# Antibody variants against a heme-degrading monooxygenase

The target is the heme-degrading monooxygenase of *Shouchella clausii*.

Target sequence: MVIVANKTLIRKGEGHKLVKRFDKIGKIEMQKGFLGLEVLVNAKEKEVDEVTISTRWETKADFHAWTKSEAFREAHSGRNARPDYILGNEIEFYDVEVVRMPIAQAQ

Starting antibody Fv, numbered sequentially along each chain: VH: QVQLVQSGAEVKKPGASVKVSCKASGYDFDDYFINWVRQAPGQGLEWMGWINSLLGQTNYAQKVQGRVTMTADTSTSTAYMDLRSLRSDDTAVYYCARSYALSTLLEMDVWGQGTTVTVSS VL: DIVMTQTPLSLSVTPGQPASISCKSSQSLFKKVLYIFLYWYLQKPGQPPQLLIYKASNRASGVPDRFSGSGSGTDFTLKISRVEAEDVGIYYCMQSFYDQGTFGQGTKVEIK

Structure prediction before any mutation:
């Protein structure tokens, strides 16, 4: 399992605009190996807003297949192209070595 | 082995166009931008823009906006830079360089050998 | 566009001595951000440029530890602790904020 974190630096006070773009389910939810997406906000940034789009995948190859798909192209073109409030971004990959889940509670 | 190999030198007259190619090998072409950077004789480096080879999306430097077209052919792993309405001050060595396409981090870690374009009247 | 200004434009250095190059941006590249999109490149004579430093202070792969970058906001510095003959060339700072890359004018480093 891999986590792909897209760390996005945004003009101060405008981070909510990127968060809003993820209000709706997209075609990524139907991709092979997709395990989930979270939108993370770093409240400690003072000069910029930081918003991270974190996705989880069964394999790194599944993520790369997503990036080469028509669904990905649609999500990143036209009115979904990079808005002017985005100052820059960096993508990091994390291999997930250990997962611990809550134990289901008996009634 | 990661490599960018560019087309040969060009001599052009003012008002003409030039198209420089940049062929990639040794890596997944779709994962990287191809940036174009030029250097006039005895001058510094000037960033001209990038193409996202995966999305076909381009981002041009303001100075060359309207005169440049960057394209990519993923089937041949080749990027192209077409500069139109050439002027004598477009005389330069033109470099291609890759940077990771899913980031705006222009870490240009691999560069082509350069293509000399001479514009003379 | 953000203008990057390097000083000095030329250095003549005795081998084994330190060198320092300043780069100033026309507007802040921020001080308290996780990522500063500021880079240093070296162009050796007759060669294409090569990446030395990214994120203001991180050495690129294969770059010797005698090279170090520092700074934030508008003021950035590249230091070479002991200049060697192979370090001759032109050093450029570059920034990539706001989807626009801009280079400094370059600093030529020569051996005395």

All structures and binding outcomes here are computed predictions, untested by experiment.

## Design 1

H:Leu105 in CDR-H3, which rests against Glu90, becomes Arg (H: and L: mark the heavy and light chains; unprefixed residues are the target's). Introduced into the parent, the best design so far, the mutation produces no net change in predicted binding and is set aside. Arginine keeps the packing and adds a salt bridge to Glu90, perhaps offset by the cost of desolvating the charges.

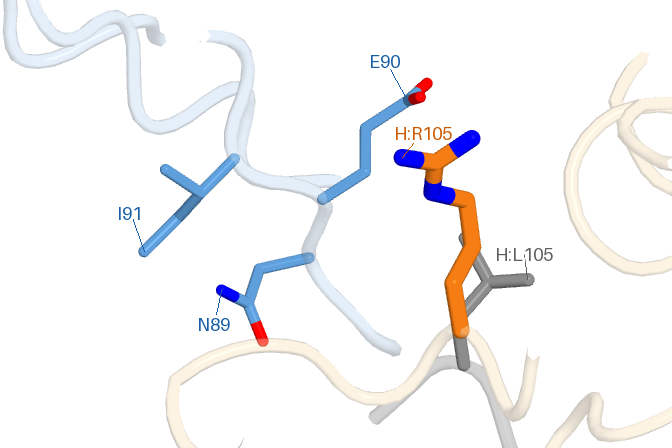
H:Leu105 to Arg beside Asn89, Glu90 and Ile91, with the old side chain gray, the new one orange and target residues blue. Dashes in these pictures mark polar contacts in a single prediction; some don't hold up in repeat predictions, and the text doesn't count them.

## Design 2

H:Asp30 to Asn accompanies H:Gln57 to Leu; the aspartate grazes Lys68, and the glutamine His76 and Ala81. The predicted verdict is greatly reduced binding, so the parent stands. No reliable pose emerges, and neither mutation can be singled out.

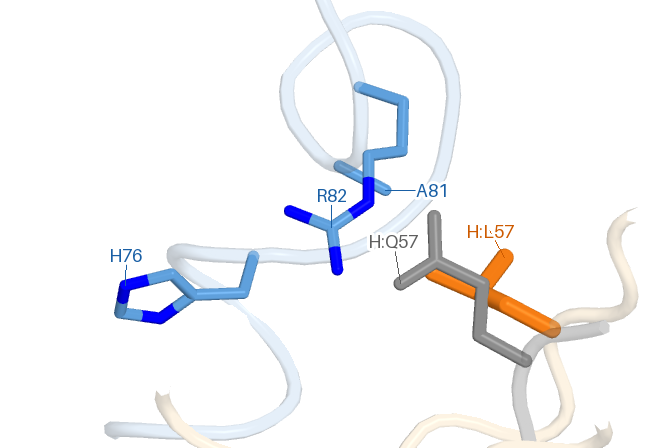
H:Gln57 to Leu near His76, Ala81 and Arg82.

## Design 3

L:Phe30, packed against Glu47, Val48 and Leu87, becomes Val, while L:Phe97, just reaching Leu87, becomes Trp. The pair has essentially no computed effect and is dropped. Valine retains only Val48, but tryptophan settles against Leu87, possibly compensating.

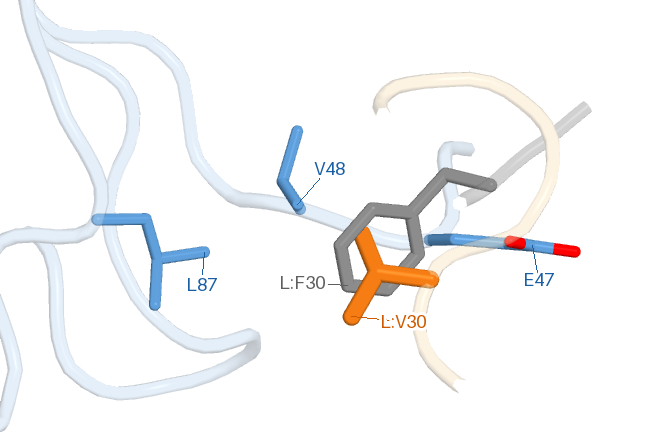
L:Phe30 to Val with Glu47, Val48 and Leu87.

## Design 4

L:Asp99 to Gly replaces the CDR-L3 residue salt-bridged to Arg82. The modelled binding verdict is strongly unfavorable, and aspartate stays. The pose is uncertain, but the missing charge, a more flexible loop, or both could be responsible.

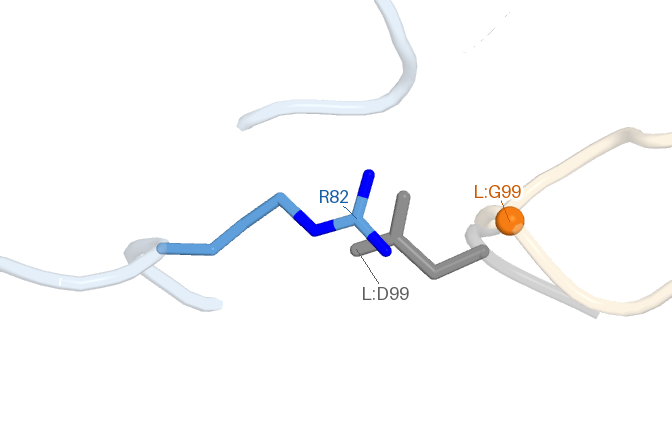
L:Asp99 to Gly beside Arg82.

## Design 5

L:Phe97 to Met alters a marginal contact with Leu87. Against the parent, it is predicted to leave binding about unchanged and is not kept. Methionine finds no stable partner, suggesting that this position contributes little here. Elsewhere, L:Leu34 takes over from L:Phe37 on Leu9.

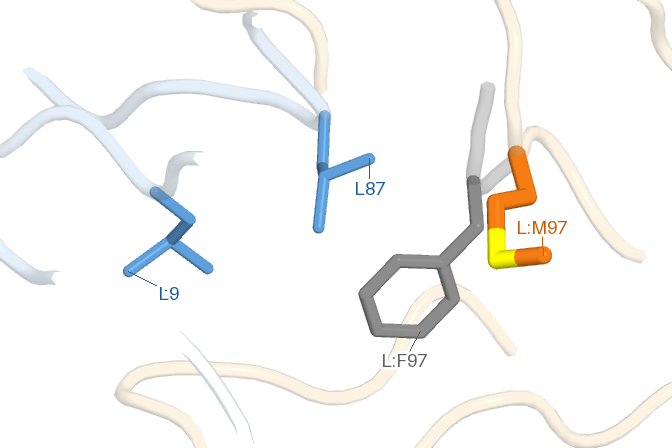
L:Phe97 to Met near Leu9 and Leu87.

## Design 6

L:Tyr35, a CDR-L1 residue without a persistent target contact, becomes Ala. Introduced into the parent, this produces no net change in expected binding, and tyrosine is retained. Alanine also makes no lasting contact, so the ring appears dispensable for the interface.

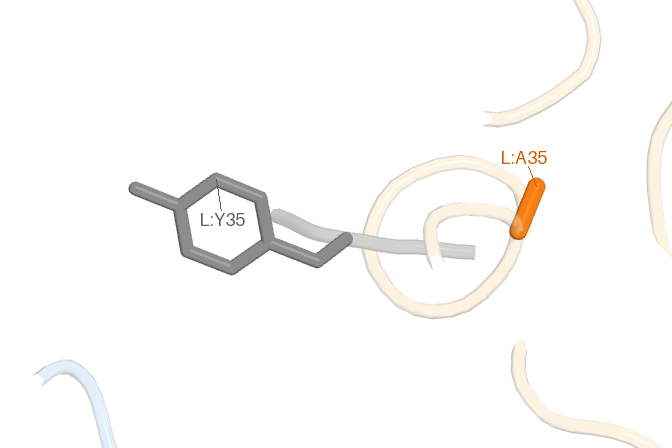
L:Tyr35 to Ala, with the parent overlaid on the new pose and no target residue close enough to draw.

## Design 7

H:Asp30 to Tyr changes a CDR-H1 residue that brushes Lys68. The computed verdict is unchanged binding, and the parent remains. Tyrosine likewise only skims Lys68, so its ring probably finds little surface to bury.

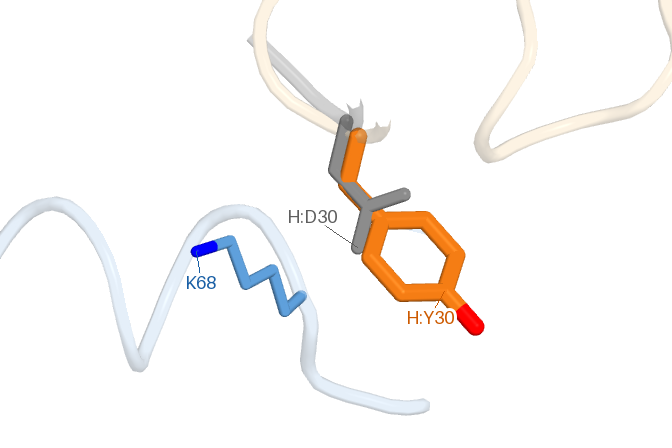
H:Asp30 to Tyr beside Lys68.

## Design 8

L:Phe30 to Tyr, at the patch of Glu47, Val48 and Leu87, joins L:Asp99 to Gly, at the Arg82 salt bridge. The prediction is strongly unfavorable, and the pair is discarded without a dependable pose. Glycine alone does similar harm in Design 4 and likely suffices to explain this result.

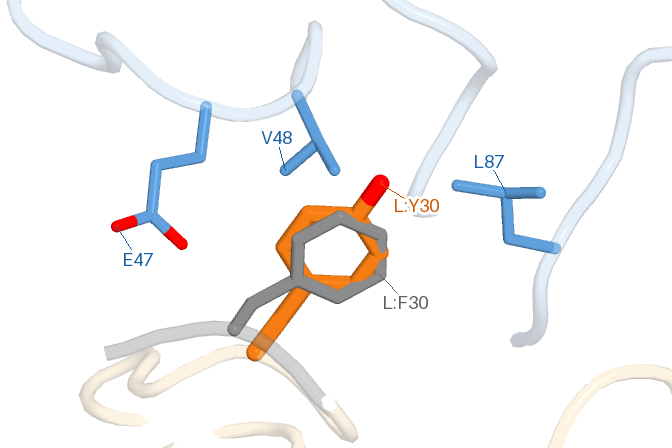
L:Phe30 to Tyr with Glu47, Val48 and Leu87.

## Design 9

H:Ser103, lightly touching Asn89, Glu90 and Ile91, becomes Thr, while L:Phe30, against Glu47, Val48 and Leu87, becomes Tyr. The predicted binding verdict is favorable, making this the new parent.

Threonine packs against Glu90 and Ile91, plausibly through its added methyl group. Tyrosine preserves the ring's contacts, and its backbone hydrogen-bonds to Glu47. Either mutation, or both, may supply the gain.

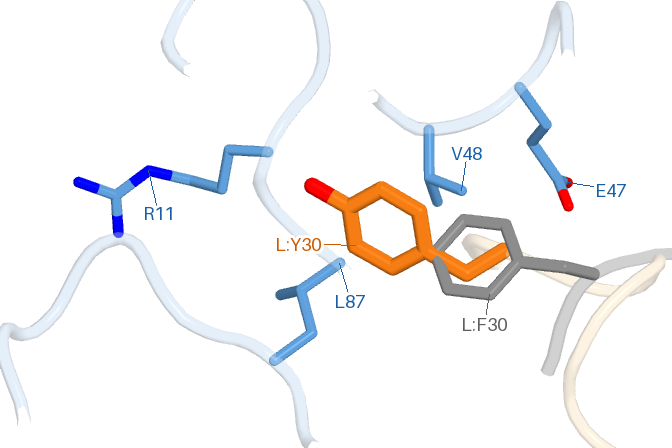
L:Phe30 to Tyr among Arg11, Glu47, Val48 and Leu87.

## Design 10

L:Lys55 in CDR-L2, salt-bridged to Glu90, becomes Arg. Against the parent, this is predicted to leave a far poorer binder, and lysine stays. No trustworthy pose results. Since the charge is conserved, the broader guanidinium group may fit badly.

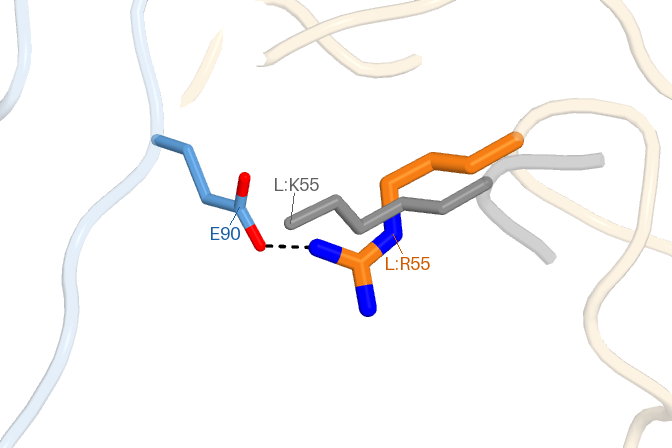
L:Lys55 to Arg beside Glu90.

## Design 11

H:Asp28, salt-bridged to Lys68, becomes Ser, and H:Thr103, lying against Glu90 and Ile91, becomes Tyr. Introduced into the parent, they produce a large loss in predicted binding and are rejected. The pose is unresolved. Tyrosine may crowd a site that accommodates serine and threonine, although the two mutations are not separated.

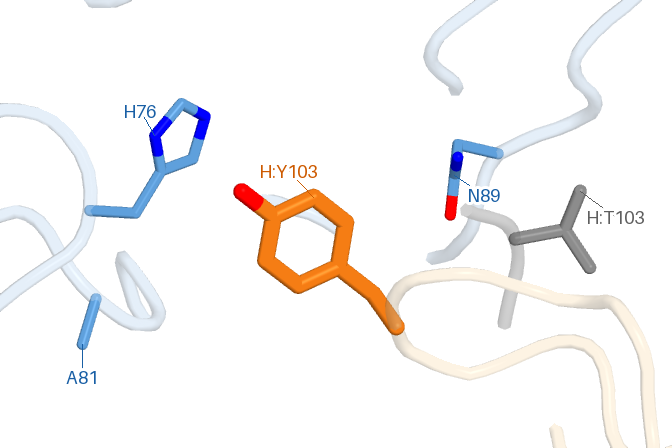
H:Thr103 to Tyr near His76, Ala81 and Asn89, with the parent overlaid on the new pose.

## Design 12

H:Asp30 to Tyr returns in the current parent, where the aspartate has no consistent target contact. The computed verdict is reduced binding, so the parent holds. No reliable pose is available to explain the difference from Design 7; the effect may depend on the surrounding sequence.

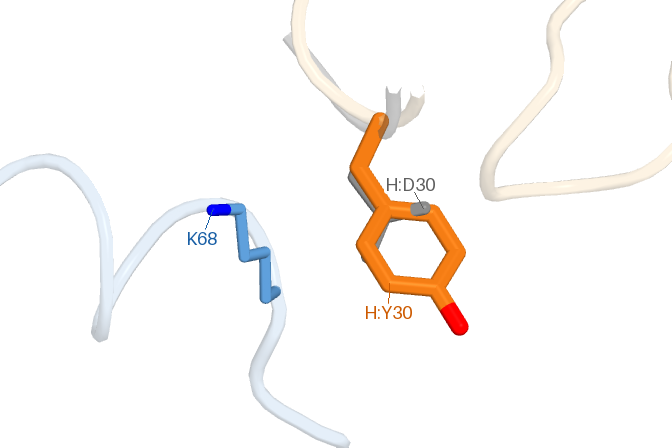
H:Asp30 to Tyr near Lys68.

## Design 13

H:Tyr100, grazing Phe63, His64 and Phe93, becomes Trp, while L:Ile36, grazing Leu9 and Glu90, becomes Met. The pair has no appreciable predicted effect and is not adopted.

Tryptophan lies against Ile91 and Phe93, and methionine against Leu9 and Glu90. However, hydrogen bonds from H:Leu54 to Arg73 and from H:Thr104 to the Asn89 backbone disappear, perhaps cancelling the added packing.

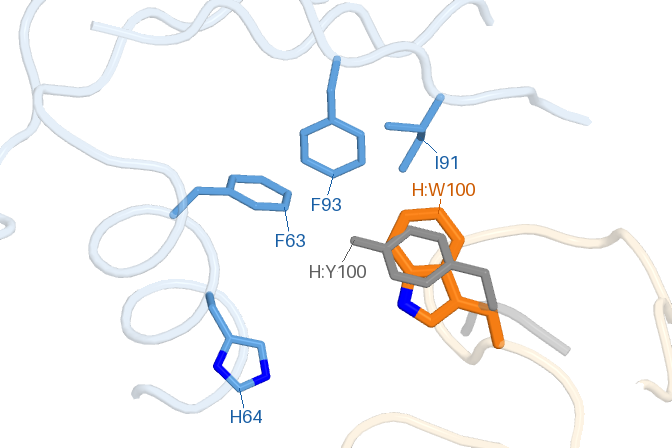
H:Tyr100 to Trp among Phe63, His64, Ile91 and Phe93.

## Design 14

H:Asp28, the salt-bridge partner of Lys68, becomes Thr. Alongside it, L:Lys32, which meets Glu47 through packing and a backbone hydrogen bond, becomes Ser. The modelled binding verdict is favorable, and both mutations enter the parent.

Serine keeps the backbone bond and adds a side-chain hydrogen bond to Glu47, whereas threonine scarcely reaches Lys68. A short hydroxyl donor suits a carboxylate and may explain the gain, though its contribution is not isolated.

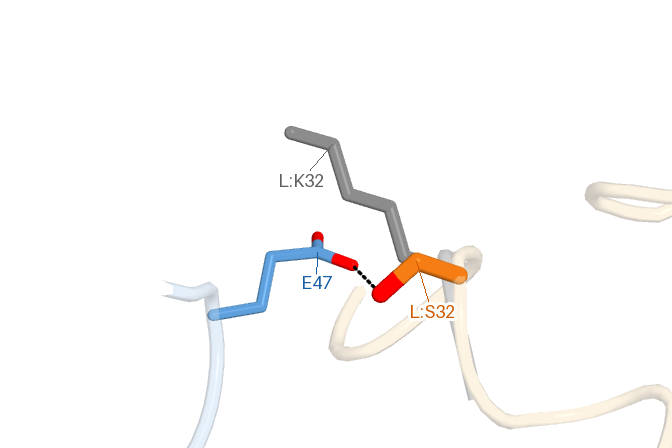
L:Lys32 to Ser beside Glu47.

## Design 15

L:Leu29, in glancing contact with Glu47, becomes Glu. Against the parent, this is predicted to leave a slightly better binder and is carried forward. Glutamate remains peripheral, while L:Tyr98 gains a hydrogen bond to the Asp84 backbone. The local contacts do not explain the small gain.

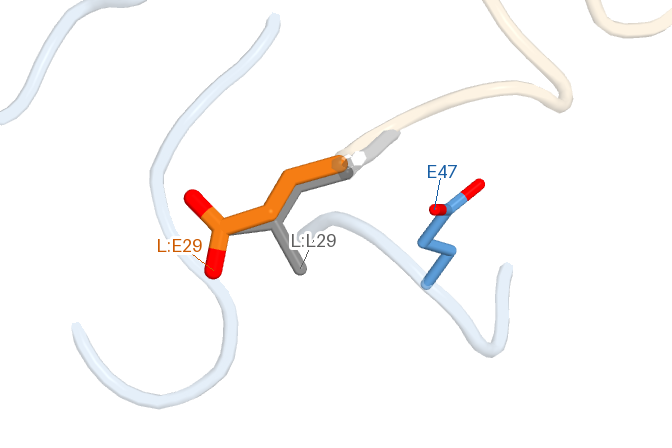
L:Leu29 to Glu near Glu47.

## Design 16

H:Thr28, just touching Lys68, becomes Glu, and H:Thr104, packed against Gly88 and hydrogen-bonded to Asn89, becomes Ser. Introduced into the parent, they produce a gain in predicted binding and are kept.

Serine preserves those interactions, glutamate only brushes Lys68, and the L:Tyr98 bond to Asp84 is lost. The contacts thus offer no clear explanation, although longer-range attraction to Lys68 or an easier fit for serine is conceivable.

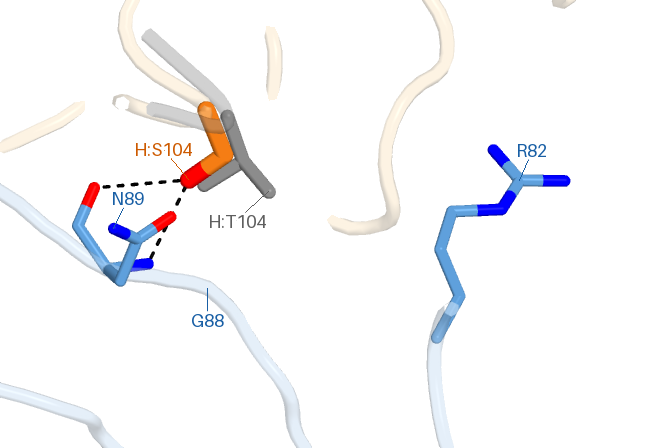
H:Thr104 to Ser with Arg82, Gly88 and Asn89.

## Design 17

L:Ile36 to Thr and L:Phe97 to Leu replace residues packed against Glu90 and Leu87, respectively. The predicted verdict is unchanged binding, and the parent stands.

Both contacts loosen, H:Tyr100 loses its packing, and the L:Asp99 salt bridge to Arg82 disappears. In possible compensation, L:Tyr30 reaches Arg11 and L:Tyr98 pairs its backbone with that of Leu87.

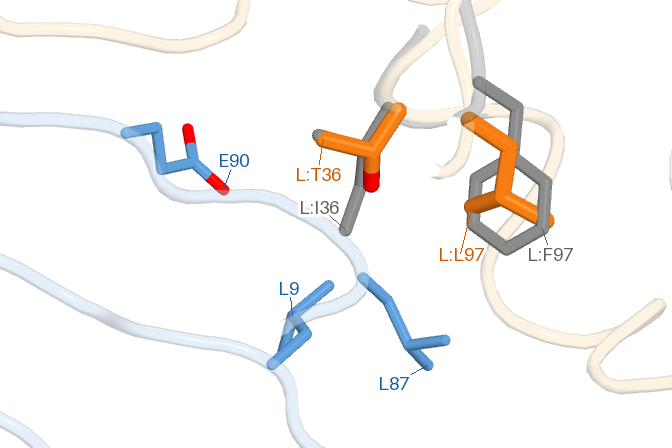
L:Ile36 to Thr and L:Phe97 to Leu with Leu9, Leu87 and Glu90.

## What the predictions favor

Design 16 is the best overall, with the sequence: VH: QVQLVQSGAEVKKPGASVKVSCKASGYEFDDYFINWVRQAPGQGLEWMGWINSLLGQTNYAQKVQGRVTMTADTSTSTAYMDLRSLRSDDTAVYYCARSYALTSLLEMDVWGQGTTVTVSS VL: DIVMTQTPLSLSVTPGQPASISCKSSQSEYKSVLYIFLYWYLQKPGQPPQLLIYKASNRASGVPDRFSGSGSGTDFTLKISRVEAEDVGIYYCMQSFYDQGTFGQGTKVEIK

It carries H:Asp28 to Glu, H:Ser103 to Thr, H:Thr104 to Ser, L:Leu29 to Glu, L:Phe30 to Tyr and L:Lys32 to Ser. It is predicted to bind far better than the start, with moderate confidence in the modelled interface.

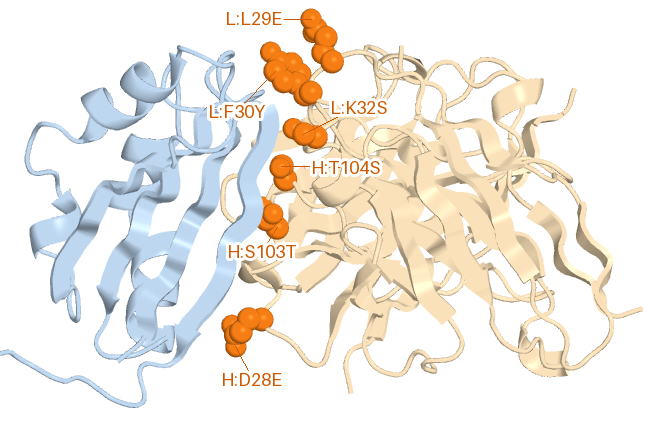
The final complex, with the target pale blue, the binder pale orange and side chains differing from the start as orange spheres.

The predictions favor a CDR-H3 that hydrogen-bonds to the target's strand at Asn89, using the small hydroxyl residues H:Thr103 and H:Ser104. Beside them, H:Leu102 covers Phe63, Thr67 and Ile91, and aromatic H:Tyr100 covers Ile91 and Phe93. In CDR-L1, they favor the ring of L:Tyr30 over Val48 and Leu87, with the short donor L:Ser32 at Glu47. The evidence for the new residues at these sites comes from paired mutations.

Among charged positions, the predictions favor keeping L:Lys55 opposite Glu90 and L:Asp99 near Arg82, although that second salt bridge can lapse without a net penalty. They disfavor L:Lys55 to Arg, L:Asp99 to Gly and, depending on background, H:Asp30 to Tyr. A bulky replacement for H:Thr103 is suspect, as is H:Asp30 to Asn combined with H:Gln57 to Leu. An added salt bridge or a larger ring does not by itself ensure better predicted binding.